Designing a minibinder for a Pseudomonas ketopantoate reductase C-terminal domain-containing protein

The site on this ketopantoate reductase C-terminal domain-containing protein is a largely helical surface that mixes greasy and charged chemistry. Leucines and valines lie beside glycines, which have no side chain to offer a partner, and among lysine, arginine and glutamate. A binder has to cover the nonpolar surface while leaving those charges with water or a suitable partner. All structures and binding effects here are computed predictions, and none is an experimental measurement.

Target sequence: MTQDIAGSQRHPPSNFAKTPIDEMGLPPHLLNELQVQLDKIHTDATHEMLVHDLIYAKGLLRGLEVGKVLPTSQCLNLLELIENAYVNRDAQLRHGTV

Starting binder sequence: SFEEFLKKLKKEMKKQSKKILKSGKASKETRKIVLRYKKEAKDENNPKKALKIIVFFFYFIDEIEKNN

Backbone model:
């Protein structure tokens, strides 16, 4: 039951995965929420789900920036991680699941 | 903590809503959508669902700023 998405590796690292999200010094509840969003994007089964999850993640980062919970530079780094995950998953959905 | 995070975002949502509603530049449709988000977030008792509403609000205002 716990093995459906137990690929032994994340999507191959690209030039986008230079700073692991758990090394960015995020408060634990934010780290957890952002990790959940990244995991959703990596595993979304349809483009509709993927777009929805991208929109949610962008809104969260905007709220964190406007609320001054995170500095703008960190929000931009997180946005890059999110958009890269989106691009990679979108390609997988068009060409087959990895 | 999550509760402090949610409280801060709710406060910021109220600020941004007031700014949009008083600007005079928001369309009638935009004002309706902002008021809907504000009401839904206020009425939602589940903290995780309330966060989702607030998050979509921030996405929405970011998008209207880009399109203007």
């Amino acid at each position: 039951m716990t093995q459906d998405i137990a690929g032994s590796q994340r999507h191959p690292p690209s030039n986008f995965a230079k700073t692991p999200i758990d090394e960015m010094g995020l408060p634990p509840h934010l780290l957890n929420e952002l990790q959940v969003q990244l995991d959703k994007i990596h595993t979304d089964a349809t483009h509709e789900m993927l777009v929805h999850d991208l929109i949610y993640a962008k809104g969260l980062l905007r709220g964190l920036e406007v609320g001054k919970v995170l500095p703008t530079s960190q929000c931009l780094n997180l946005l890059e991680l999110i958009e890269n995950a989106y691009v990679n998953r979108d390609a997988q959905l068009r060409h087959g699941t990895v | 903590s999550f509760e402090e995070f949610l409280k801060k975002l709710k406060k910021e949502m109220k600020k941004q809503s007031k700014k949009i509603l008083k600007s005079g530049k928001a369309s009638k449709e935009t004002r309706k959508i902002v008021l809907r988000y504000k009401k839904e977030a206020k009425d939602e008792n589940n903290p995780k669902k309330a966060l989702k509403i607030i998050v979509f609000f921030f996405y929405f205002i970011d998008e209207i700023e880009k399109n203007n």

The 68-residue binder faces the site with its first and third helices. Every substitution is made in the binder, and each design is compared with the template, meaning the best design so far.

1. The substitution p.Tyr59Met, in helix 3, gives a predicted loss. The template's tyrosine lies against target Ile55 and Lys58, whereas the methionine design cannot be placed reliably on the target. A flat ring probably covers the isoleucine and the lysine's carbon chain better than a narrow, flexible side chain does. Tyr59 stays.

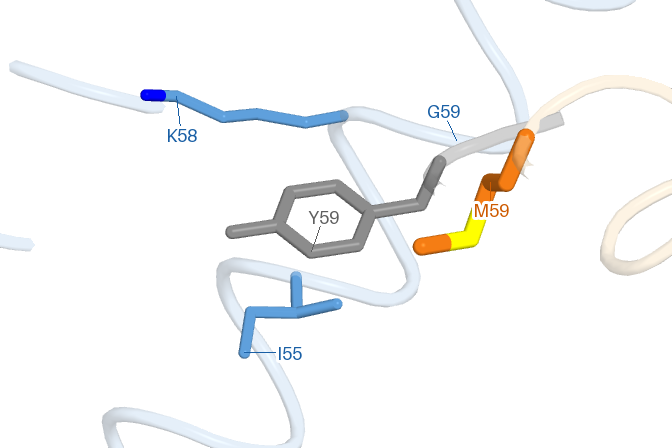
Binder p.Tyr59Met beside target Ile55, Lys58 and Gly59, with the old side chain gray, the new one orange and target residues blue, as in all close-ups. Dashes in these pictures mark polar contacts in a single prediction; the description keeps to bonds found in a majority of the models.

2. With p.Lys52Gln, predicted binding is essentially unchanged. Both side chains rest on target Tyr56 from helix 3, which suggests that this contact depends more on their carbon chains than on a positive charge. The template keeps lysine.

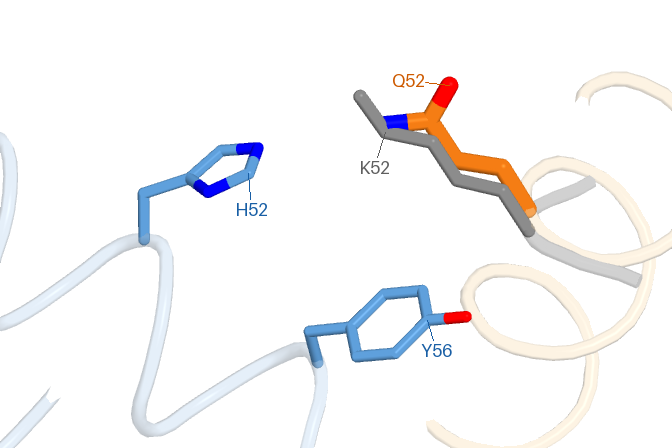
Binder p.Lys52Gln near target His52 and Tyr56.

3. Combining p.Leu9Arg and p.Val55Asn brings a large predicted loss. In the template, Leu9 of helix 1 covers target Gly63, and Val55 of helix 3 sits against target Tyr56, Gly59 and Leu60. The new design has no dependable bound arrangement. Burying a charge and an amide on this nonpolar surface is probably costly, though their effects cannot be separated. Neither is kept.

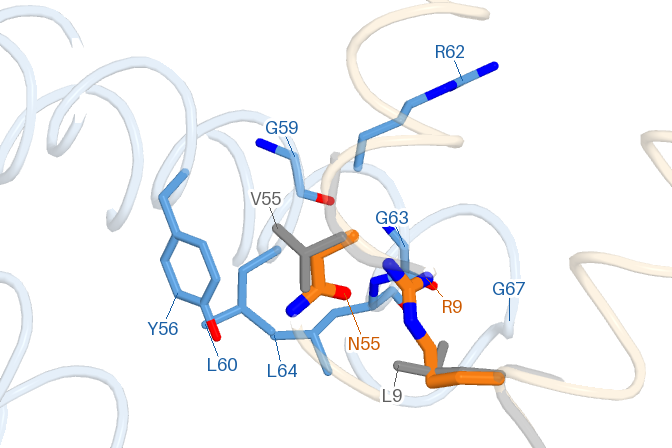
Binder p.Val55Asn and p.Leu9Arg, overlaid on the template's pose, around target Tyr56, Gly59, Leu60 and Gly63.

4. A predicted loss follows p.Phe58Ala. The phenylalanine in helix 3 spans target Arg62, Gly63 and Val66, and without it the binder's placement becomes uncertain. The ring likely fills the space beside the glycine, which a methyl group would leave mostly empty. Phe58 remains.

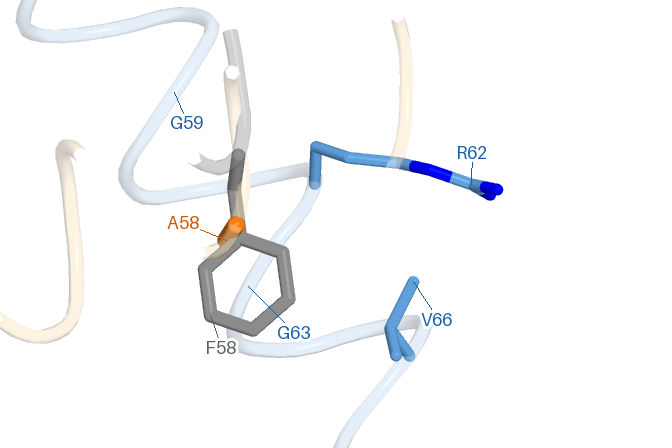
Binder p.Phe58Ala with target Gly59, Arg62, Gly63 and Val66.

5. Together, p.Phe5Met and p.Asp62Ser yield a predicted gain. Phe5 in helix 1 reaches target His29, Leu30, Leu60, Leu64 and Val69, while methionine here holds only Leu64. In helix 3, Ser62 still touches target Arg62 but gives up the aspartate's salt bridge. These reduced contacts do not explain the gain, and neither substitution can take the credit alone. Both enter the template.

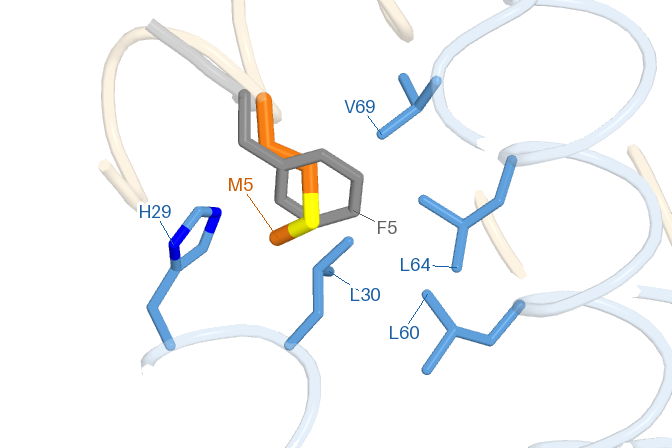
Binder p.Phe5Met among target His29, Leu30, Leu60, Leu64 and Val69.

6. For p.Glu65Tyr, the result is a predicted loss. Glu65, near the end of helix 3, forms a salt bridge with target Arg62. Tyrosine finds no lasting partner, and binder Phe56 also loses contact with target Tyr56. With Asp62 already gone, the glutamate may be especially useful as the arginine's remaining acidic partner, and it is retained.

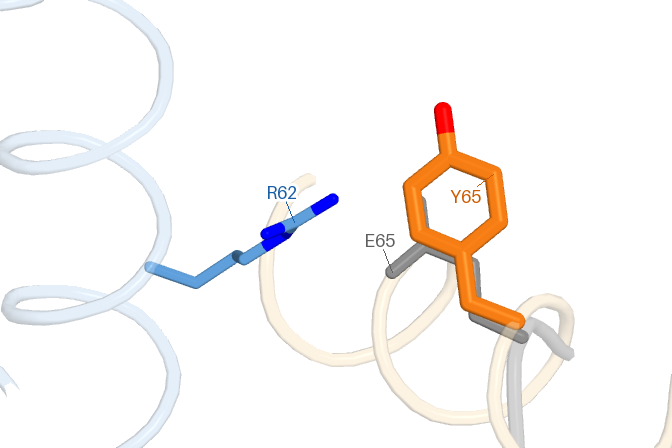
Binder p.Glu65Tyr next to target Arg62.

7. The set p.Phe2Thr, p.Phe58Asp and p.Tyr59Thr produces a large predicted loss. In the template, Phe2 in helix 1 only grazes target His29, but Phe58 covers target Gly59, Arg62, Gly63 and Val66, and Tyr59 meets target Ile55 and Lys58. No reliable complex emerges with the smaller polar replacements. Removing both helix 3 rings is a plausible cause, given designs 1 and 4. All three are discarded.

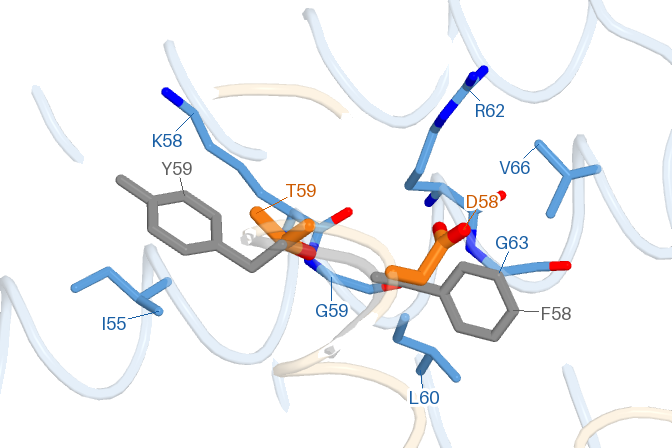
Binder p.Phe58Asp and p.Tyr59Thr, overlaid on the template's pose, near target Ile55, Lys58, Gly59, Arg62, Gly63 and Val66.

8. On its own, p.Ile61Leu gives a predicted gain. Neither residue makes lasting contact with the target, so the interface offers no direct explanation. Leucine generally suits a helix better than the beta-branched isoleucine and may help helix 3 hold its shape. Leu61 joins the template.

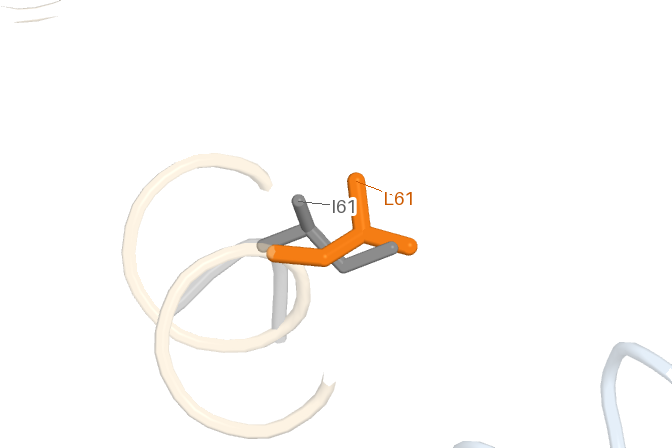
Binder p.Ile61Leu, with no target residue near enough to be drawn.

9. Pairing p.Glu12Leu with p.Tyr59Asp leads to a large predicted loss. The template's Glu12, in helix 1, lies on target Val66 and Gly67, and its Tyr59 on target Ile55 and Lys58. The new design's position is unresolved. Aspartate could in principle pair with the lysine, but it lacks the ring's nonpolar surface, which may matter more. The leucine's share is unknown, and both are dropped.

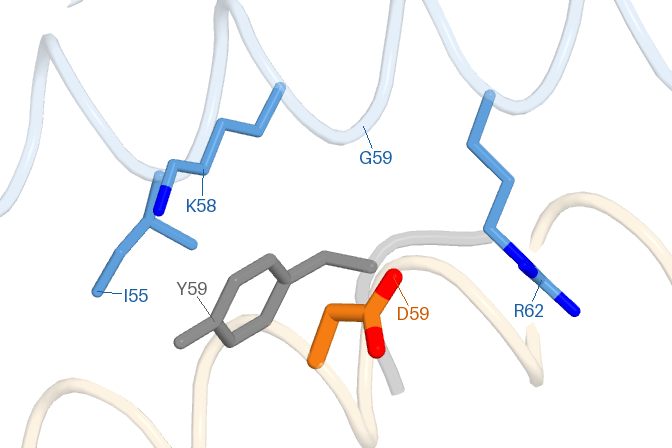
Binder p.Tyr59Asp near target Ile55, Lys58, Gly59 and Arg62.

10. Predicted binding stays about level with p.Ser1Asn, p.Glu12Val and p.Gln16Val. At the binder's N-terminus, Ser1 only brushes target His29, while asparagine rests against it and forms a backbone hydrogen bond. Val12 preserves the glutamate's contacts with target Val66 and Gly67. One turn along helix 1, Val16 scarcely reaches Val66, which glutamine touches. Small effects may cancel here, and the template is unchanged.

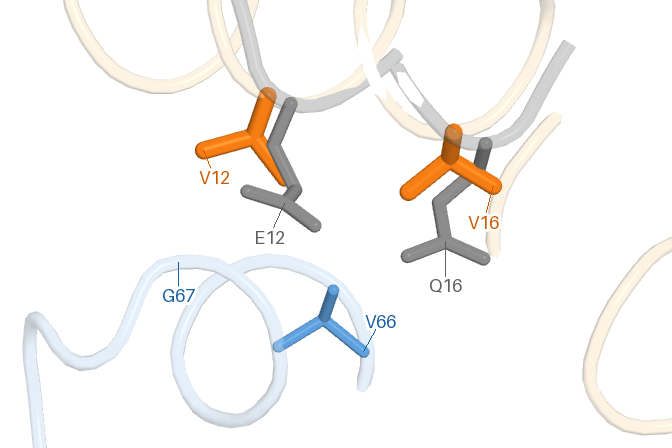
Binder p.Glu12Val and p.Gln16Val beside target Val66 and Gly67.

11. A design with p.Phe2Tyr, p.Phe58Trp and p.Glu65Asp shows a large predicted loss. The template's light touch from Phe2 to target His29, its Phe58 packing around target Gly63 and its Glu65 salt bridge to target Arg62 give way to an uncertain complex. Each exchange preserves chemical class but alters size. Tryptophan may be too bulky or aspartate too short, though no single cause is isolated. None is adopted.

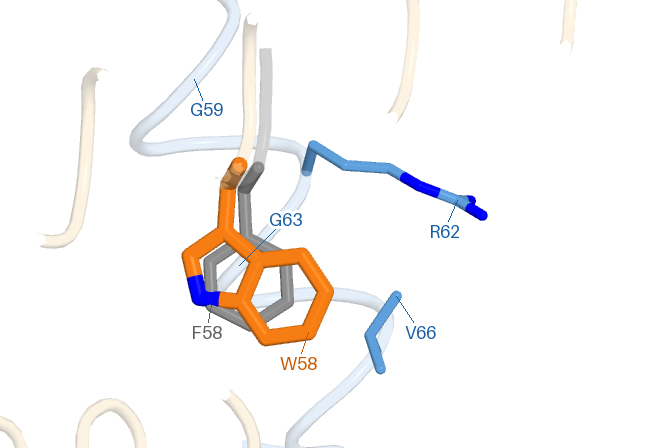
Binder p.Phe58Trp with target Gly59, Arg62, Gly63 and Val66.

12. Introducing p.Phe2Tyr, p.Leu9Val and p.Gln16His results in a large predicted loss. In the template, Phe2 skims target His29, Leu9 covers target Gly63 and Gln16 meets target Val66. With all three changed, the binder has no trustworthy placement. Tyr2 is shared with design 11, which makes it a suspect, but the contacts do not identify a cause. The template stands.

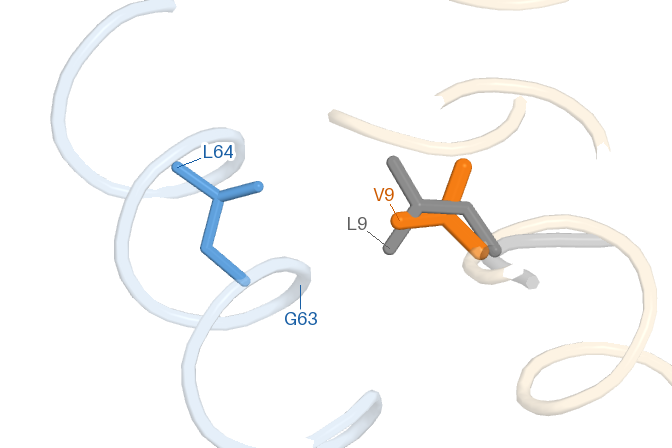
Binder p.Leu9Val near target Gly63 and Leu64.

13. The single substitution p.Tyr59Arg causes a large predicted loss. Tyrosine's packing on target Ile55 and Lys58 is replaced by no well-defined binding mode. Like methionine, arginine lacks an aromatic ring, and it also brings a positive charge toward the target's lysine, which may explain why it fares worse. Tyr59 is kept.

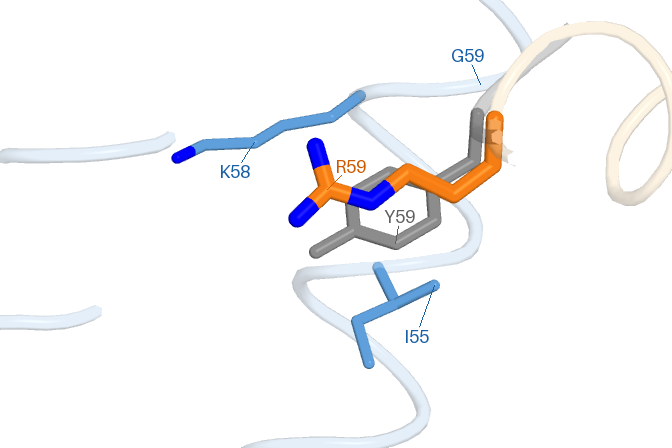
Binder p.Tyr59Arg beside target Ile55, Lys58 and Gly59.

14. From p.Lys48Arg comes a predicted gain. The lysine in helix 3 has no consistent partner on the target, whereas arginine forms a salt bridge with target Glu33. Since the charge is the same, the benefit probably comes from the guanidinium group's longer reach and its fit to a carboxylate. Arg48 is carried forward.

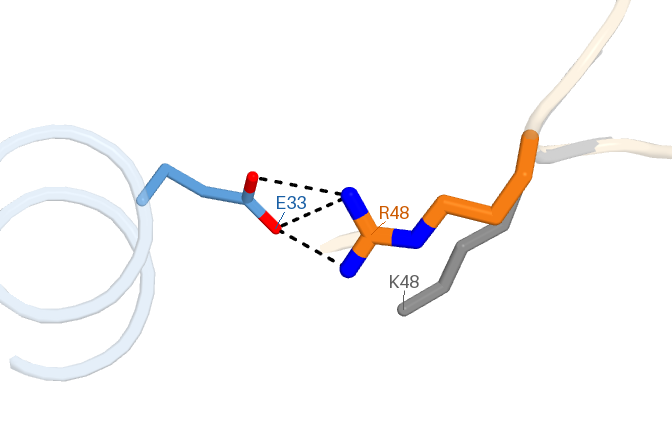
Binder p.Lys48Arg with target Glu33.

15. With p.Ser1Tyr, there is a large predicted loss. In the current template, Ser1 makes a backbone hydrogen bond to target His29. Tyrosine instead packs against His29 and Leu30, and binder Met5 loses the contact it has by now made with Leu30. The ring may push the start of helix 1 out of position, something the smaller asparagine of design 10 appears to avoid. Ser1 stays.

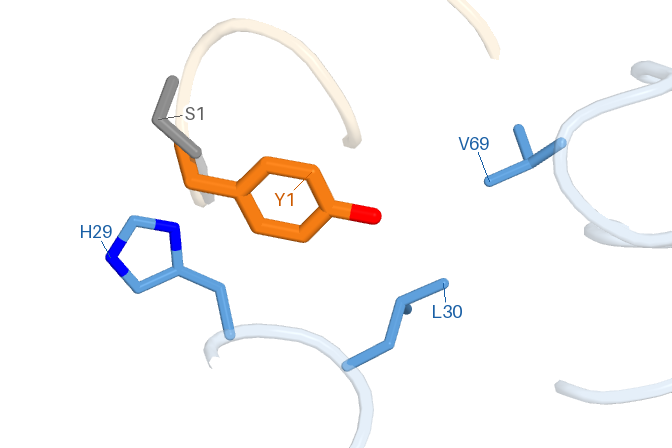
Binder p.Ser1Tyr near target His29, Leu30 and Val69.

16. The pair p.Phe2Thr and p.Met5Lys registers a large predicted loss. Threonine gives up Phe2's faint contacts with target His29 and Glu33. Lys5 leaves the methionine's partners, target Leu30 and Leu64, for a salt bridge with Glu33, and binder Arg48 loses its own bridge to that residue. Binder Lys52 gains packing and a hydrogen bond with target His52. The design thus seems to sacrifice nonpolar packing merely to swap one ion pair for another, although the threonine may also contribute. Both are rejected.

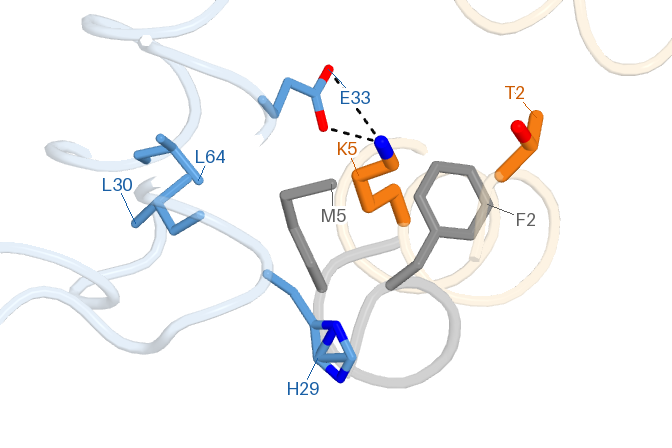
Binder p.Met5Lys and p.Phe2Thr among target His29, Leu30, Glu33 and Leu64.

17. Making p.Lys7Arg, p.Leu9Val and p.Glu12Ala together in helix 1 gives a predicted gain. Position 7 stays clear of the target, Val9 keeps the leucine's current contacts with target Gly63 and Leu64, and Ala12 retains target Val66 but not Gly67. Binder Met5 lets go of target Leu30, and binder Ser62 of target Arg62. Smaller side chains may let the helix sit more comfortably, but the contacts alone do not account for the gain. Val9 is tolerated here, so it may not be the cause of the loss in design 12. All three are kept.

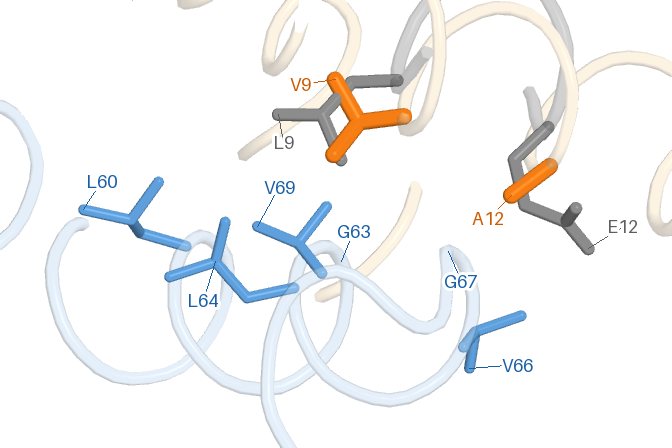
Binder p.Leu9Val and p.Glu12Ala facing target Leu60, Gly63, Leu64, Val66, Gly67 and Val69.

Design 17 is the best overall, with a confidently modelled interface and a large predicted gain over the start. It carries p.Phe5Met, p.Lys7Arg, p.Leu9Val, p.Glu12Ala, p.Lys48Arg, p.Ile61Leu and p.Asp62Ser.

Final binder sequence: SFEEMLRKVKKAMKKQSKKILKSGKASKETRKIVLRYKKEAKDENNPRKALKIIVFFFYFLSEIEKNN

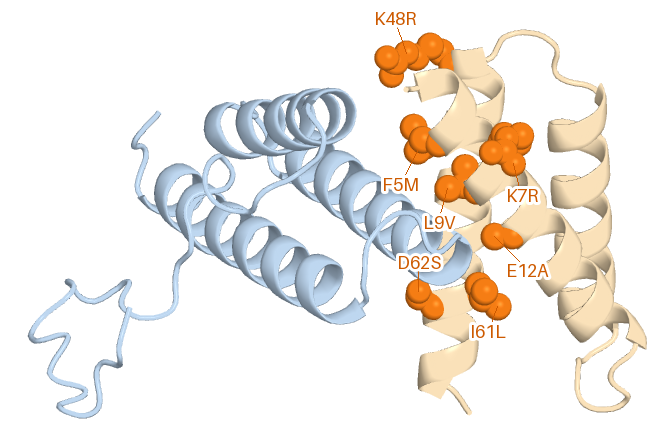
The whole final complex, with the target pale blue, the binder pale orange and side chains that differ from the start as orange spheres.

The predictions favor a binder whose third helix lays nonpolar side chains along the target from Ile55 to Val66. The clearest preferences are for binder Phe58 over the glycine-rich surface and Tyr59 against target Ile55 and Lys58. Binder Val55 and Phe56 extend this patch around target Tyr56, though neither is tested alone, and position 52 accepts lysine or glutamine. On helix 1, the favored design uses modest nonpolar residues, Met5, Val9 and Ala12, against target Gly63, Leu64, Val66 and Val69.

Charges are favored at the edges, where binder Arg48 pairs with target Glu33 and binder Glu65 with target Arg62. A small residue at position 1 appears to suit the backbone hydrogen bond to target His29, and leucine is preferred to isoleucine at position 61, away from the interface.

The predictions argue against removing the rings at binder positions 58 and 59, or putting tyrosine at 1 or 65. Less certainly, since these changes come in combinations, they discourage charged or polar groups at 5, 9 and 55, and replacement of Phe2.